A glycine wedged between two isoleucines, with no side chain to cover its backbone, marks a strand of carbon monoxide dehydrogenase subunit G from a Chloroflexota bacterium. That strand, its neighboring loops and a nearby helix form the site for a nanobody.

The target, possibly one domain of the protein: MKISGEFTVNAPKQKVWETLNDVEALGSMIPGAKGLREVETDEYTANMDIGIGPIKASFAGNVKIEERDEPNSYTLKVDGNSRHGWMKGTGKVELEEIDAESTLIKADGEIQTGGMIARVGQRMLPGVSKQLMGVFFNNVEKAARKR

The starting nanobody: QVQLVESGGGLVQPGGSLRLSCAASGSTYDLVDMGWYRQAPGKQRELVAHIDFRGGTDYADSVKGRFTISRDNAKNTVYLQMNSLKPEDTAVYYCNEEGFDLDALGPGGAFFYNSWGQGTQVTVSS

Predicted structure:
Amino acid sequence: MKISGEFTVNAPKQKVWETLNDVEALGSMIPGAKGLREVETDEYTANMDIGIGPIKASFAGNVKIEERDEPNSYTLKVDGNSRHGWMKGTGKVELEEIDAESTLIKADGEIQTGGMIARVGQRMLPGVSKQLMGVFFNNVEKAARKR
Amino acid sequence: QVQLVESGGGLVQPGGSLRLSCAASGSTYDLVDMGWYRQAPGKQRELVAHIDFRGGTDYADSVKGRFTISRDNAKNTVYLQMNSLKPEDTAVYYCNEEGFDLDALGPGGAFFYNSWGQGTQVTVSS
């Protein structure tokens, strides 16, 4: 499944970049996530408790950041496992300065799912993905503006 | 529990206008996206217009320039202004709300919900 979005964040590009790379802040900005921690350079683990339609799942997940071009872009690779299935994703995040106080974020990627999650959540995943990105970048905006 | 109630449908001649309203109640979530979908007889439900919680809009190609989605967060209401209506716009129009309930699973959990209204009939006929 392909996902994409563009988000205008009312904060300077450098502050947005710093917020996206602040491990301690990131865990609080992702809906449902907890225990985000860095296990190696550009590699993180987290748990995520999320309900989607009839499914309530706890994921143990791994995130890798690759192809970093500071302060412009990076690629994310994500995998997650639960008792009811799995997910894998890859995405590119690009930042463009609109002006000194605002930044355009372009996100583009793909998600694969398997098991019960794929069978039941398939119709809901586009909406979940869009909403999750929207809420995340809204939280990034708030955090970046406080820096 | 979210309840969505659509209104404003009816019979209109080609070239006419209608304004649909969808009132949401029971929502405790701050960051919700809303949309209008339609379903003609024998067809699958399709997206017409979408508005995110930041006010960003998206439209099906078949309605761009003719339809405008808007929202009034103080009233928890989303609108669809439909101008230059055509017979192919005839369908049942459904309101949709999507979002995360950050409290539903306790601390650190989130529940994604997707709620639909009962629909309102729009008929464009000479």
């Amino acid at each position: 499944m392909k996902i994409s979005g563009e988000f205008t964040v009312n904060a300077p590009k450098q502050k947005v970049w710093e917020t996206l790379n602040d491990v301690e802040a990131l865990g609080s900005m992702i809906p449902g996530a907890k225990g985000l921690r860095e296990v190696e350079t550009d590699e993180y683990t987290a748990n995520m408790d999320i309900g989607i339609g009839p499914i309530k799942a706890s994921f143990a997940g791994n995130v890798k950041i690759e192809e970093r071009d500071e302060p412009n872009s990076y690629t994310l690779k994500v995998d997650g496992n639960s008792r009811h299935g799995w997910m894998k994703g890859t995405g590119k995040v690009e930042l463009e300065e609109i002006d000194a106080e605002s930044t355009l974020i372009k996100a583009d990627g793909e998600i694969q799912t398997g098991g019960m999650i794929a069978r039941v959540g398939q119709r809901m995943l586009p909406g979940v993905s869009k909403q999750l990105m929207g809420v995340f970048f809204n939280n990034v905006e708030k955090a970046a503006r406080k820096r | 529990q979210v309840q969505l109630v659509e209104s404003g449908g009816g019979l209109v001649q080609p070239g006419g206008s209608l304004r649909l309203s969808c009132a949401a109640s029971g929502s405790t979530y701050d960051l919700v996206d809303m949309g209008w979908y339609r379903q003609a007889p024998g067809k699958q439900r399709e997206l017409v217009a979408h508005i995110d919680f930041r006010g960003g809009t998206d439209y099906a190609d078949s309605v761009k320039g003719r339809f405008t989605i808007s929202r009034d967060n103080a009233k928890n209401t989303v609108y669809l202004q439909m101008n230059s209506l055509k017979p192919e716009d005839t369908a049942v129009y459904y309101c949709n709300e999507e979002g995360f309930d950050l409290d539903a699973l306790g601390p650190g959990g989130a529940f994604f919900y997707n709620s639909w209204g009962q629909g309102t009939q729009v008929t464009v006929s000479s």

Every structure here is modelled, and every effect on binding comes from a computed interface score rather than an experiment. Numbering runs sequentially along each chain, without an antibody scheme. Replacements are always in the nanobody, each variant being built on the running best and compared with it.

The first variant is p.Gly109Arg/p.Ala110Gln, in CDR3. Gly109 grazes target Gly32 and Asp49, while Ala110 rests on target Pro31 and pairs its backbone with target Asp49 and Gly51. Computed binding drops sharply, and no reliable pose emerges. Two long polar side chains may be too much for this close backbone approach.

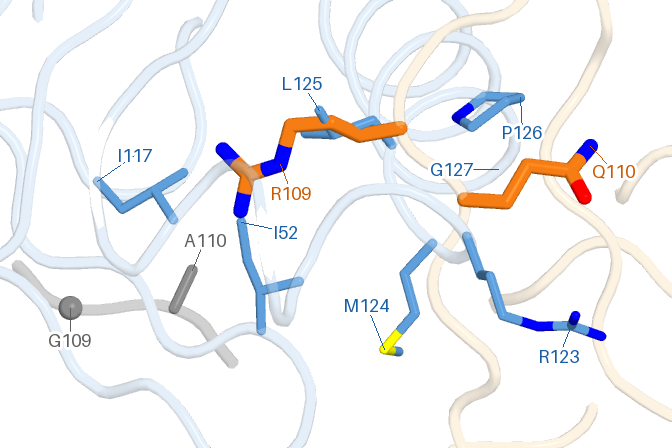
The p.Gly109Arg/p.Ala110Gln variant overlaid on the earlier pose near target Ile52, Arg123 and Met124, with old side chains gray, new ones orange and target residues blue. Only one of the repeated predictions is pictured each time, with dashes for its possible hydrogen bonds; a bond that most other predictions lack is treated as absent in the text.

Next comes p.Thr28Ile/p.Arg54Glu/p.Gly56Asp/p.Ala110Ser. Thr28 and Gly56 have no lasting contacts, but Arg54 in CDR2 forms a salt bridge with target Glu141 and hydrogen bonds to target Asn138 and the Thr8 backbone. The variant ranks far worse, its placement uncertain. Glutamate could repel target Glu141, though any of the replacements may contribute.

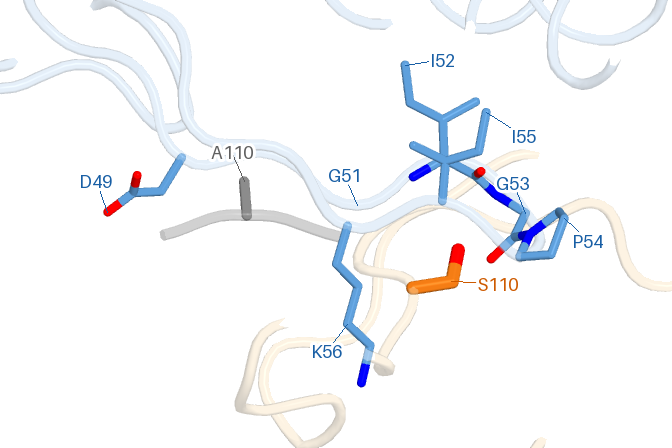
The p.Ala110Ser replacement overlaid on the earlier pose, with target Asp49, Gly51 and Ile52.

With p.Arg54Gln/p.Gly56Ser, the same arginine and the contact-free glycine change while CDR3 stays intact. The result is inferior by the score and cannot be placed confidently. Losing the salt bridge is a plausible cost, as is losing glycine's flexibility.

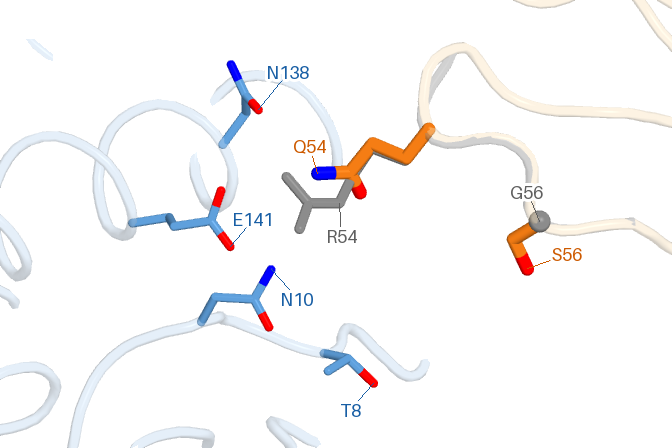
The p.Arg54Gln/p.Gly56Ser variant overlaid on the earlier pose, with target Thr8, Asn138 and Glu141.

In p.Arg54Glu/p.Ala110Asp, acids replace both the salt-bridging arginine and the strand-pairing alanine. Computed binding goes down steeply, with no trustworthy pose. Each acid would lie near a target acid, Glu141 or Asp49, so repulsion is a reasonable guess.

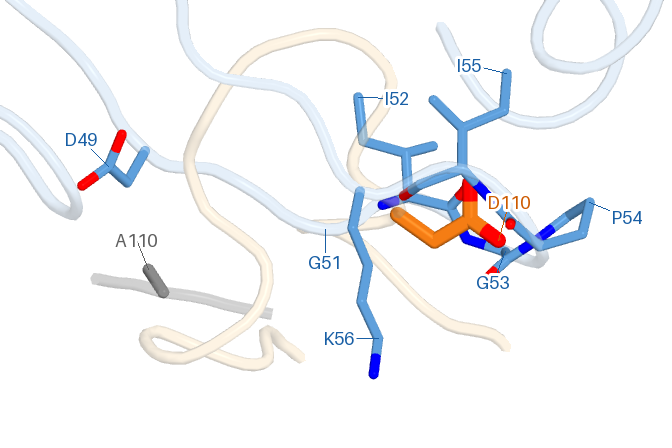
The p.Ala110Asp replacement overlaid on the earlier pose, beside target Asp49, Gly51 and Ile52.

The pair p.Leu105Asp/p.Ala110Lys changes that alanine along with a CDR3 leucine lying against target Ile50 and Lys56. It ranks much worse, and the model settles on no pose. With both charges now tried at position 110, the surface there may simply prefer nonpolar partners.

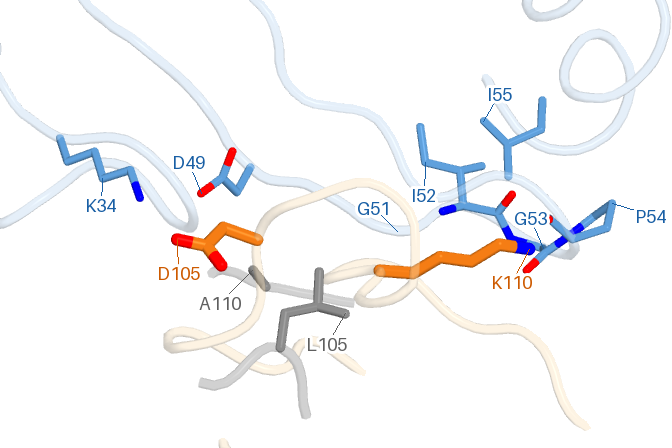
The p.Leu105Asp/p.Ala110Lys variant overlaid on the earlier pose, near target Lys34, Asp49 and Ile52.

The variant p.Arg54Tyr/p.Leu105Met/p.Gly108Ala/p.Ala110Glu revisits three of these positions and adds Gly108, which brushes the target's Gly32–Lys34 loop and Asp49. It is far inferior by the score and lacks a dependable pose. Another charge at 110 is a suspect, but four simultaneous replacements prevent a firm assignment.

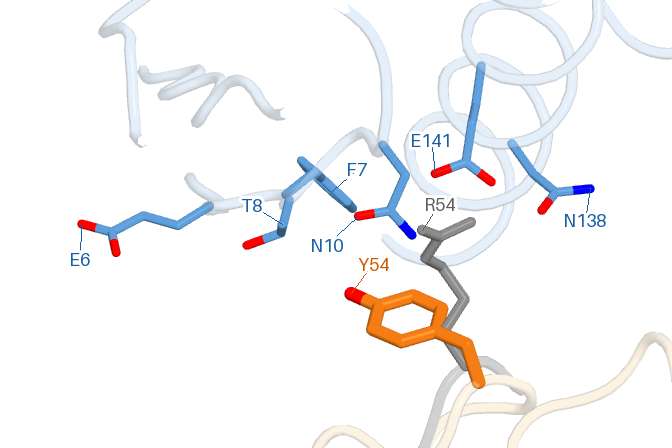
The p.Arg54Tyr replacement overlaid on the earlier pose, with target Phe7, Thr8, Asn138 and Glu141.

Further along CDR3 lies p.Phe111Leu/p.Phe112Tyr. Phe111 sits against target Gly51; Phe112 pairs backbones with that glycine and leans on target Met124, Gly127, Val128 and Gln131. Computed binding goes up, making this the running best. Both new residues keep the old contacts. Elsewhere, binder Glu98 gains contact with target Gln131, while binder Leu31 and Asp33 each lose an interaction with it. These shifts do not clearly explain the gain.

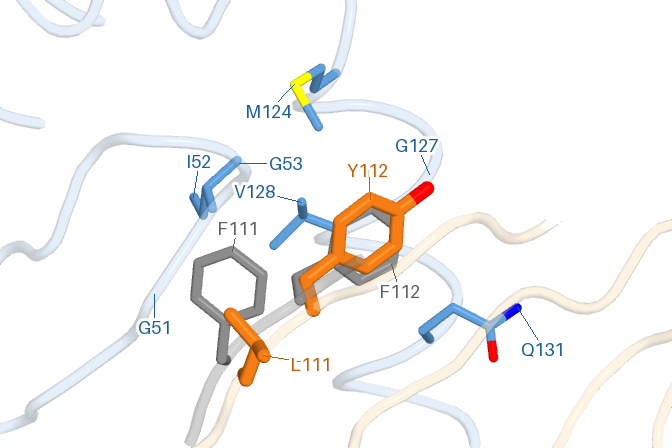
The p.Phe111Leu/p.Phe112Tyr replacements, with target Gly51, Met124, Val128 and Gln131.

Then p.Phe100Leu/p.Ala110Leu alters a ring touching target Ile50, Gln131 and Leu132, together with the alanine on target Pro31. This ranks better, and both leucines are carried forward. Leu100 gives up target Ile50, while Leu110 picks up target Ile50 and Gly32 and preserves the backbone pairing. Shifting nonpolar bulk toward position 110 probably fills the space more effectively.

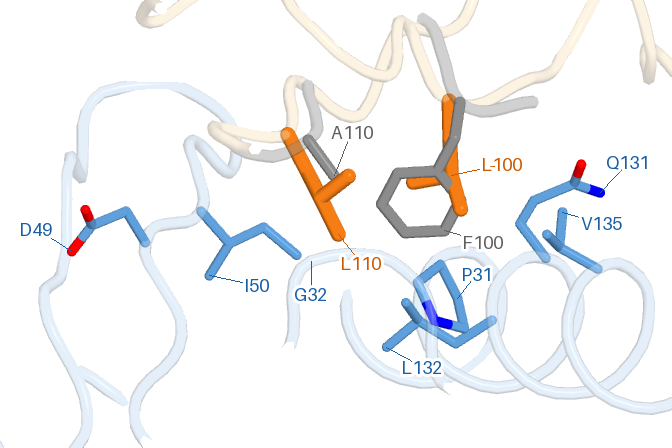
The p.Phe100Leu/p.Ala110Leu replacements among target Pro31, Gly32, Ile50 and Leu132.

In p.Asp30Asn/p.Arg54Gln, a CDR1 aspartate with no steady partner changes alongside the arginine bound to target Glu141. Computed binding falls. Asn30 still has no steady partner, and Gln54 reaches target Phe7 and the Glu6 backbone instead. The arginine's salt bridge disappears, as does one between binder Asp33 and target Lys130, and the new contacts perhaps fail to compensate.

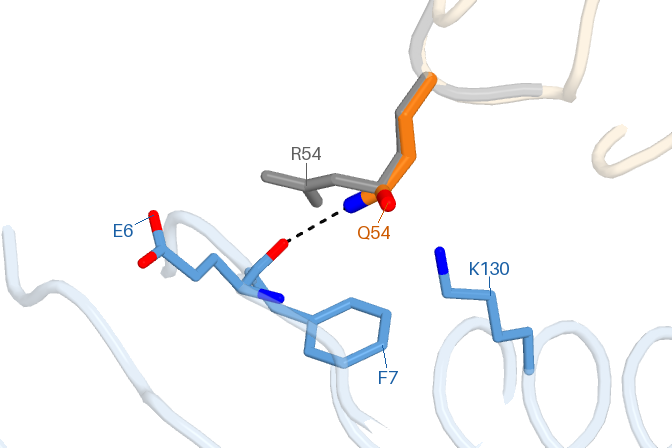
The p.Arg54Gln replacement, with the old binder overlaid on the new pose, near target Glu6, Phe7 and Lys130.

The variant p.Leu31Phe/p.Tyr112Glu touches two helix contacts: Leu31 on target Val135, and Tyr112 on target Gly127, Val128 and Gln131. It ranks far worse, with no credible pose. Glutamate is probably a poor substitute for a ring on this largely nonpolar patch, and phenylalanine may crowd position 31.

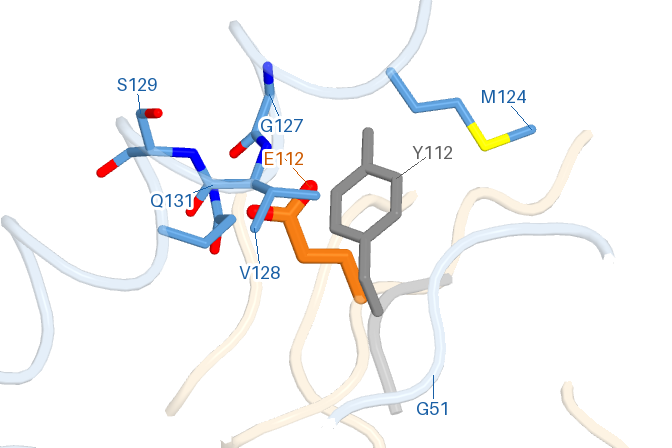
The p.Tyr112Glu replacement overlaid on the earlier pose, with target Gly127, Val128 and Gln131.

For p.Phe53Leu/p.Glu98Gln, the old phenylalanine covers target Gly134 and Asn138, while the glutamate bridges to target Lys130 and touches Gln131 beside it. Computed binding goes down heavily and the pose becomes uncertain. A flat ring may suit the helix's exposed glycine better than leucine does, though the lost charge could also matter.

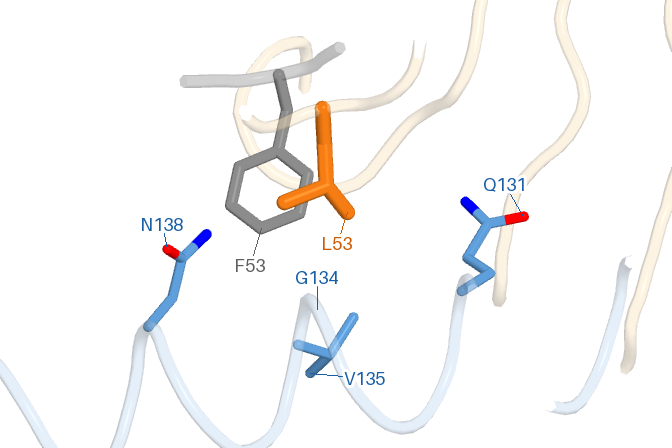
The p.Phe53Leu replacement beside target Gln131, Gly134, Val135 and Asn138.

Next is p.Arg54Gln/p.Glu98Asn/p.Gly108Asn/p.Leu110Phe. Arg54 and Glu98 hold salt bridges to target Glu141 and Lys130, Gly108 skims the target loop, and Leu110 contacts target Pro31, Gly32 and Ile50. The variant is superior by the score and becomes the running best.

Phe110 now lies against target Met48, Ile50 and Leu132, with its backbone pairing intact. Asn108 hydrogen-bonds to the backbones of target Lys34, Gly35 and Asp49. Gln54 bonds to the target Glu6 backbone, and Asn98 makes a backbone hydrogen bond with target Gln131. Fuller packing and new hydrogen bonds plausibly outweigh the lost salt bridges. Since Gln54 also appears in two lower-ranking variants, it may just be tolerated here.

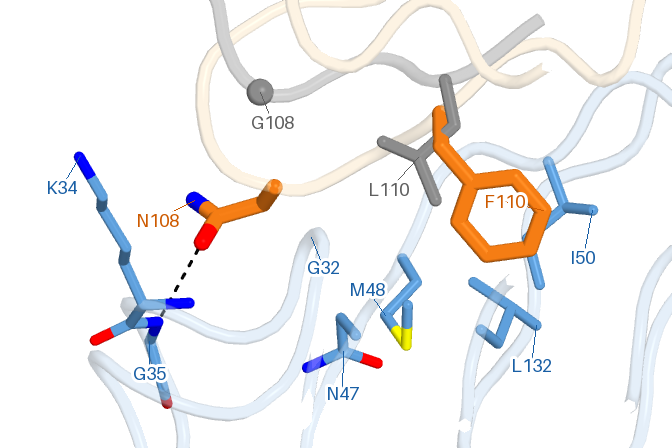
The p.Gly108Asn/p.Leu110Phe replacements, with target Lys34, Gly35, Met48, Ile50 and Leu132.

With p.Asn98Leu/p.Pro107Gln, the asparagine bonded to target Gln131 changes, as does a proline skirting the target's Gly32–Lys34 loop. The ranking is much worse, and no pose is reliable. Leucine may fit poorly beside the glutamine, or removing proline may loosen CDR3.

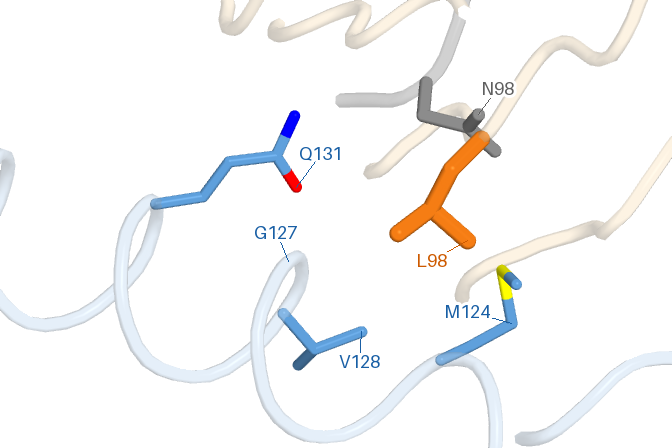
The p.Asn98Leu replacement near target Gly127, Val128 and Gln131.

The variant p.Leu105Val/p.Phe110Tyr/p.Leu111Phe/p.Tyr112Asn changes Leu105 on target Asp49 and Ile50, Phe110 in its nonpolar niche, Leu111 on target Gly51, and Tyr112 on the helix and target Ile52. By the score it is far inferior, with its position unresolved. Burying a hydroxyl at 110 and removing the ring at 112 could both be costly.

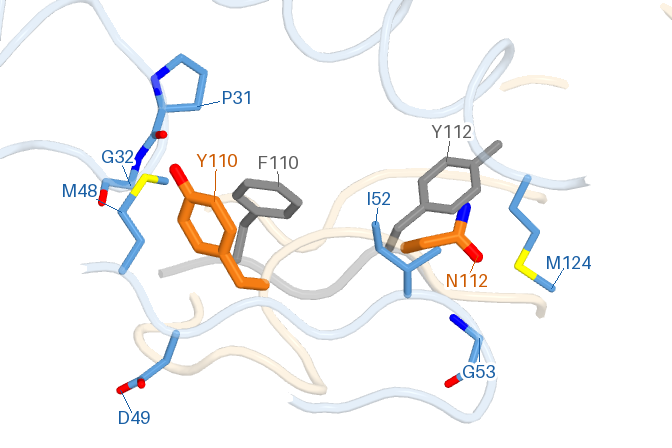
The p.Phe110Tyr/p.Tyr112Asn replacements overlaid on the earlier pose, near target Pro31, Met48, Ile52 and Met124.

In p.Leu31Tyr/p.Gly109Glu/p.Leu111Met/p.Tyr112Gly, the leucines on target Val135 and Gly51 change with the helix-facing tyrosine and Gly109, whose backbone now bonds to target Gly32. Computed binding plunges, leaving no confident placement. Stripping the ring from 112 likely sacrifices packing, and glutamate may not fit the close approach at 109.

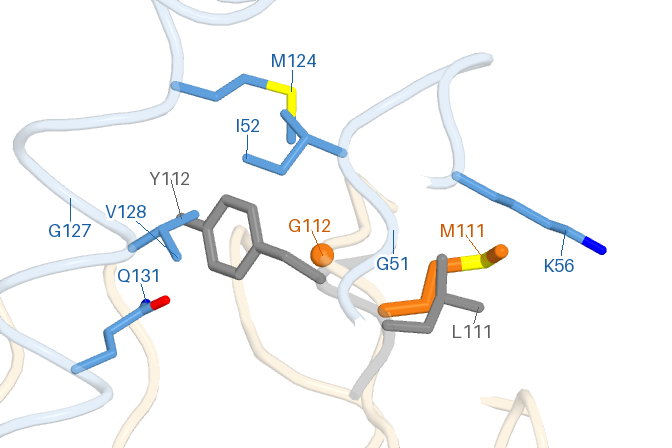
The p.Leu111Met/p.Tyr112Gly replacements, with target Gly51, Ile52, Met124 and Val128.

The pair p.Asp33His/p.Gln54Leu replaces hydrogen-bond partners of target Gln131 and the target Glu6 backbone. It ranks far worse. His33 keeps its bond and touches target Lys130, while Leu54 trades its bond for contact with target Phe7. Binder Asn98 and Asn108 each lose a hydrogen bond, although binder Leu31 gains one. Weakened polar anchoring may contribute, but the contacts hardly explain so large a drop.

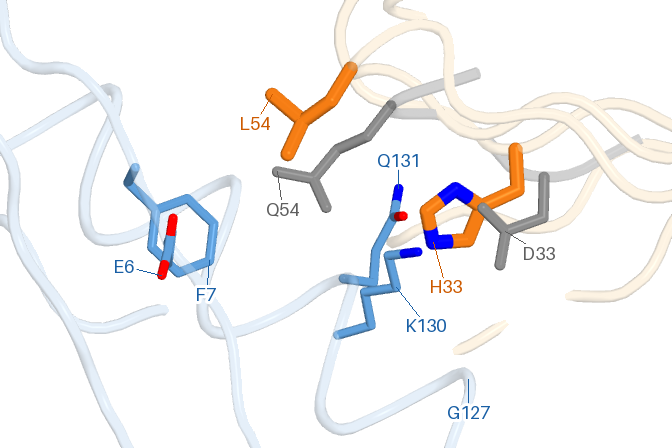
The p.Asp33His/p.Gln54Leu replacements, with target Glu6, Phe7, Lys130 and Gln131.

The best design overall carries p.Arg54Gln/p.Glu98Asn/p.Phe100Leu/p.Gly108Asn/p.Ala110Phe/p.Phe111Leu/p.Phe112Tyr. It ranks far better than the start, and its predicted interface is confident.

Its sequence: QVQLVESGGGLVQPGGSLRLSCAASGSTYDLVDMGWYRQAPGKQRELVAHIDFQGGTDYADSVKGRFTISRDNAKNTVYLQMNSLKPEDTAVYYCNENGLDLDALGPNGFLYYNSWGQGTQVTVSS

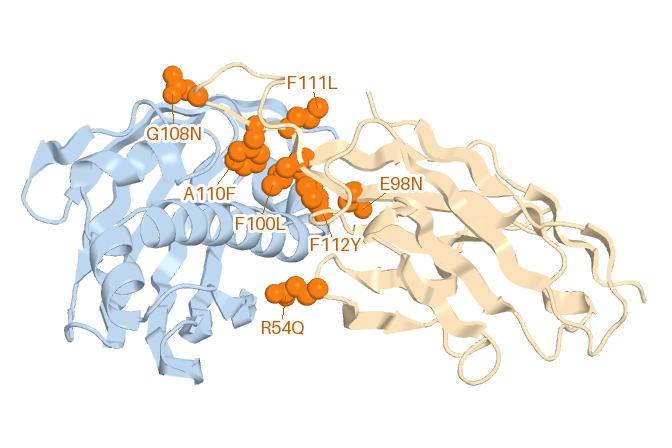
The whole final complex, with the target pale blue, the binder pale orange and side chains that differ from the start as orange spheres.

Because replacements always come in groups, individual preferences remain inferences. The predictions favor a CDR3 that pairs its backbone with target Asp49 and Gly51, presents a large nonpolar side chain at 110 to target Met48, Ile50 and Leu132, and lays an aromatic ring at 112 against target Met124 and Val128. Around this core they favor leucines at binder positions 31, 100, 105 and 111, Gly109 and Asn108 against the target loop, Phe53 over target Gly134, and polar partners at 33 and 98 for target Gln131. Salt bridges appear negotiable when other contacts improve. They disfavor variants with polar or charged side chains at 110, no ring at 112, a bulky residue at 109, or an acid at 54 facing target Glu141.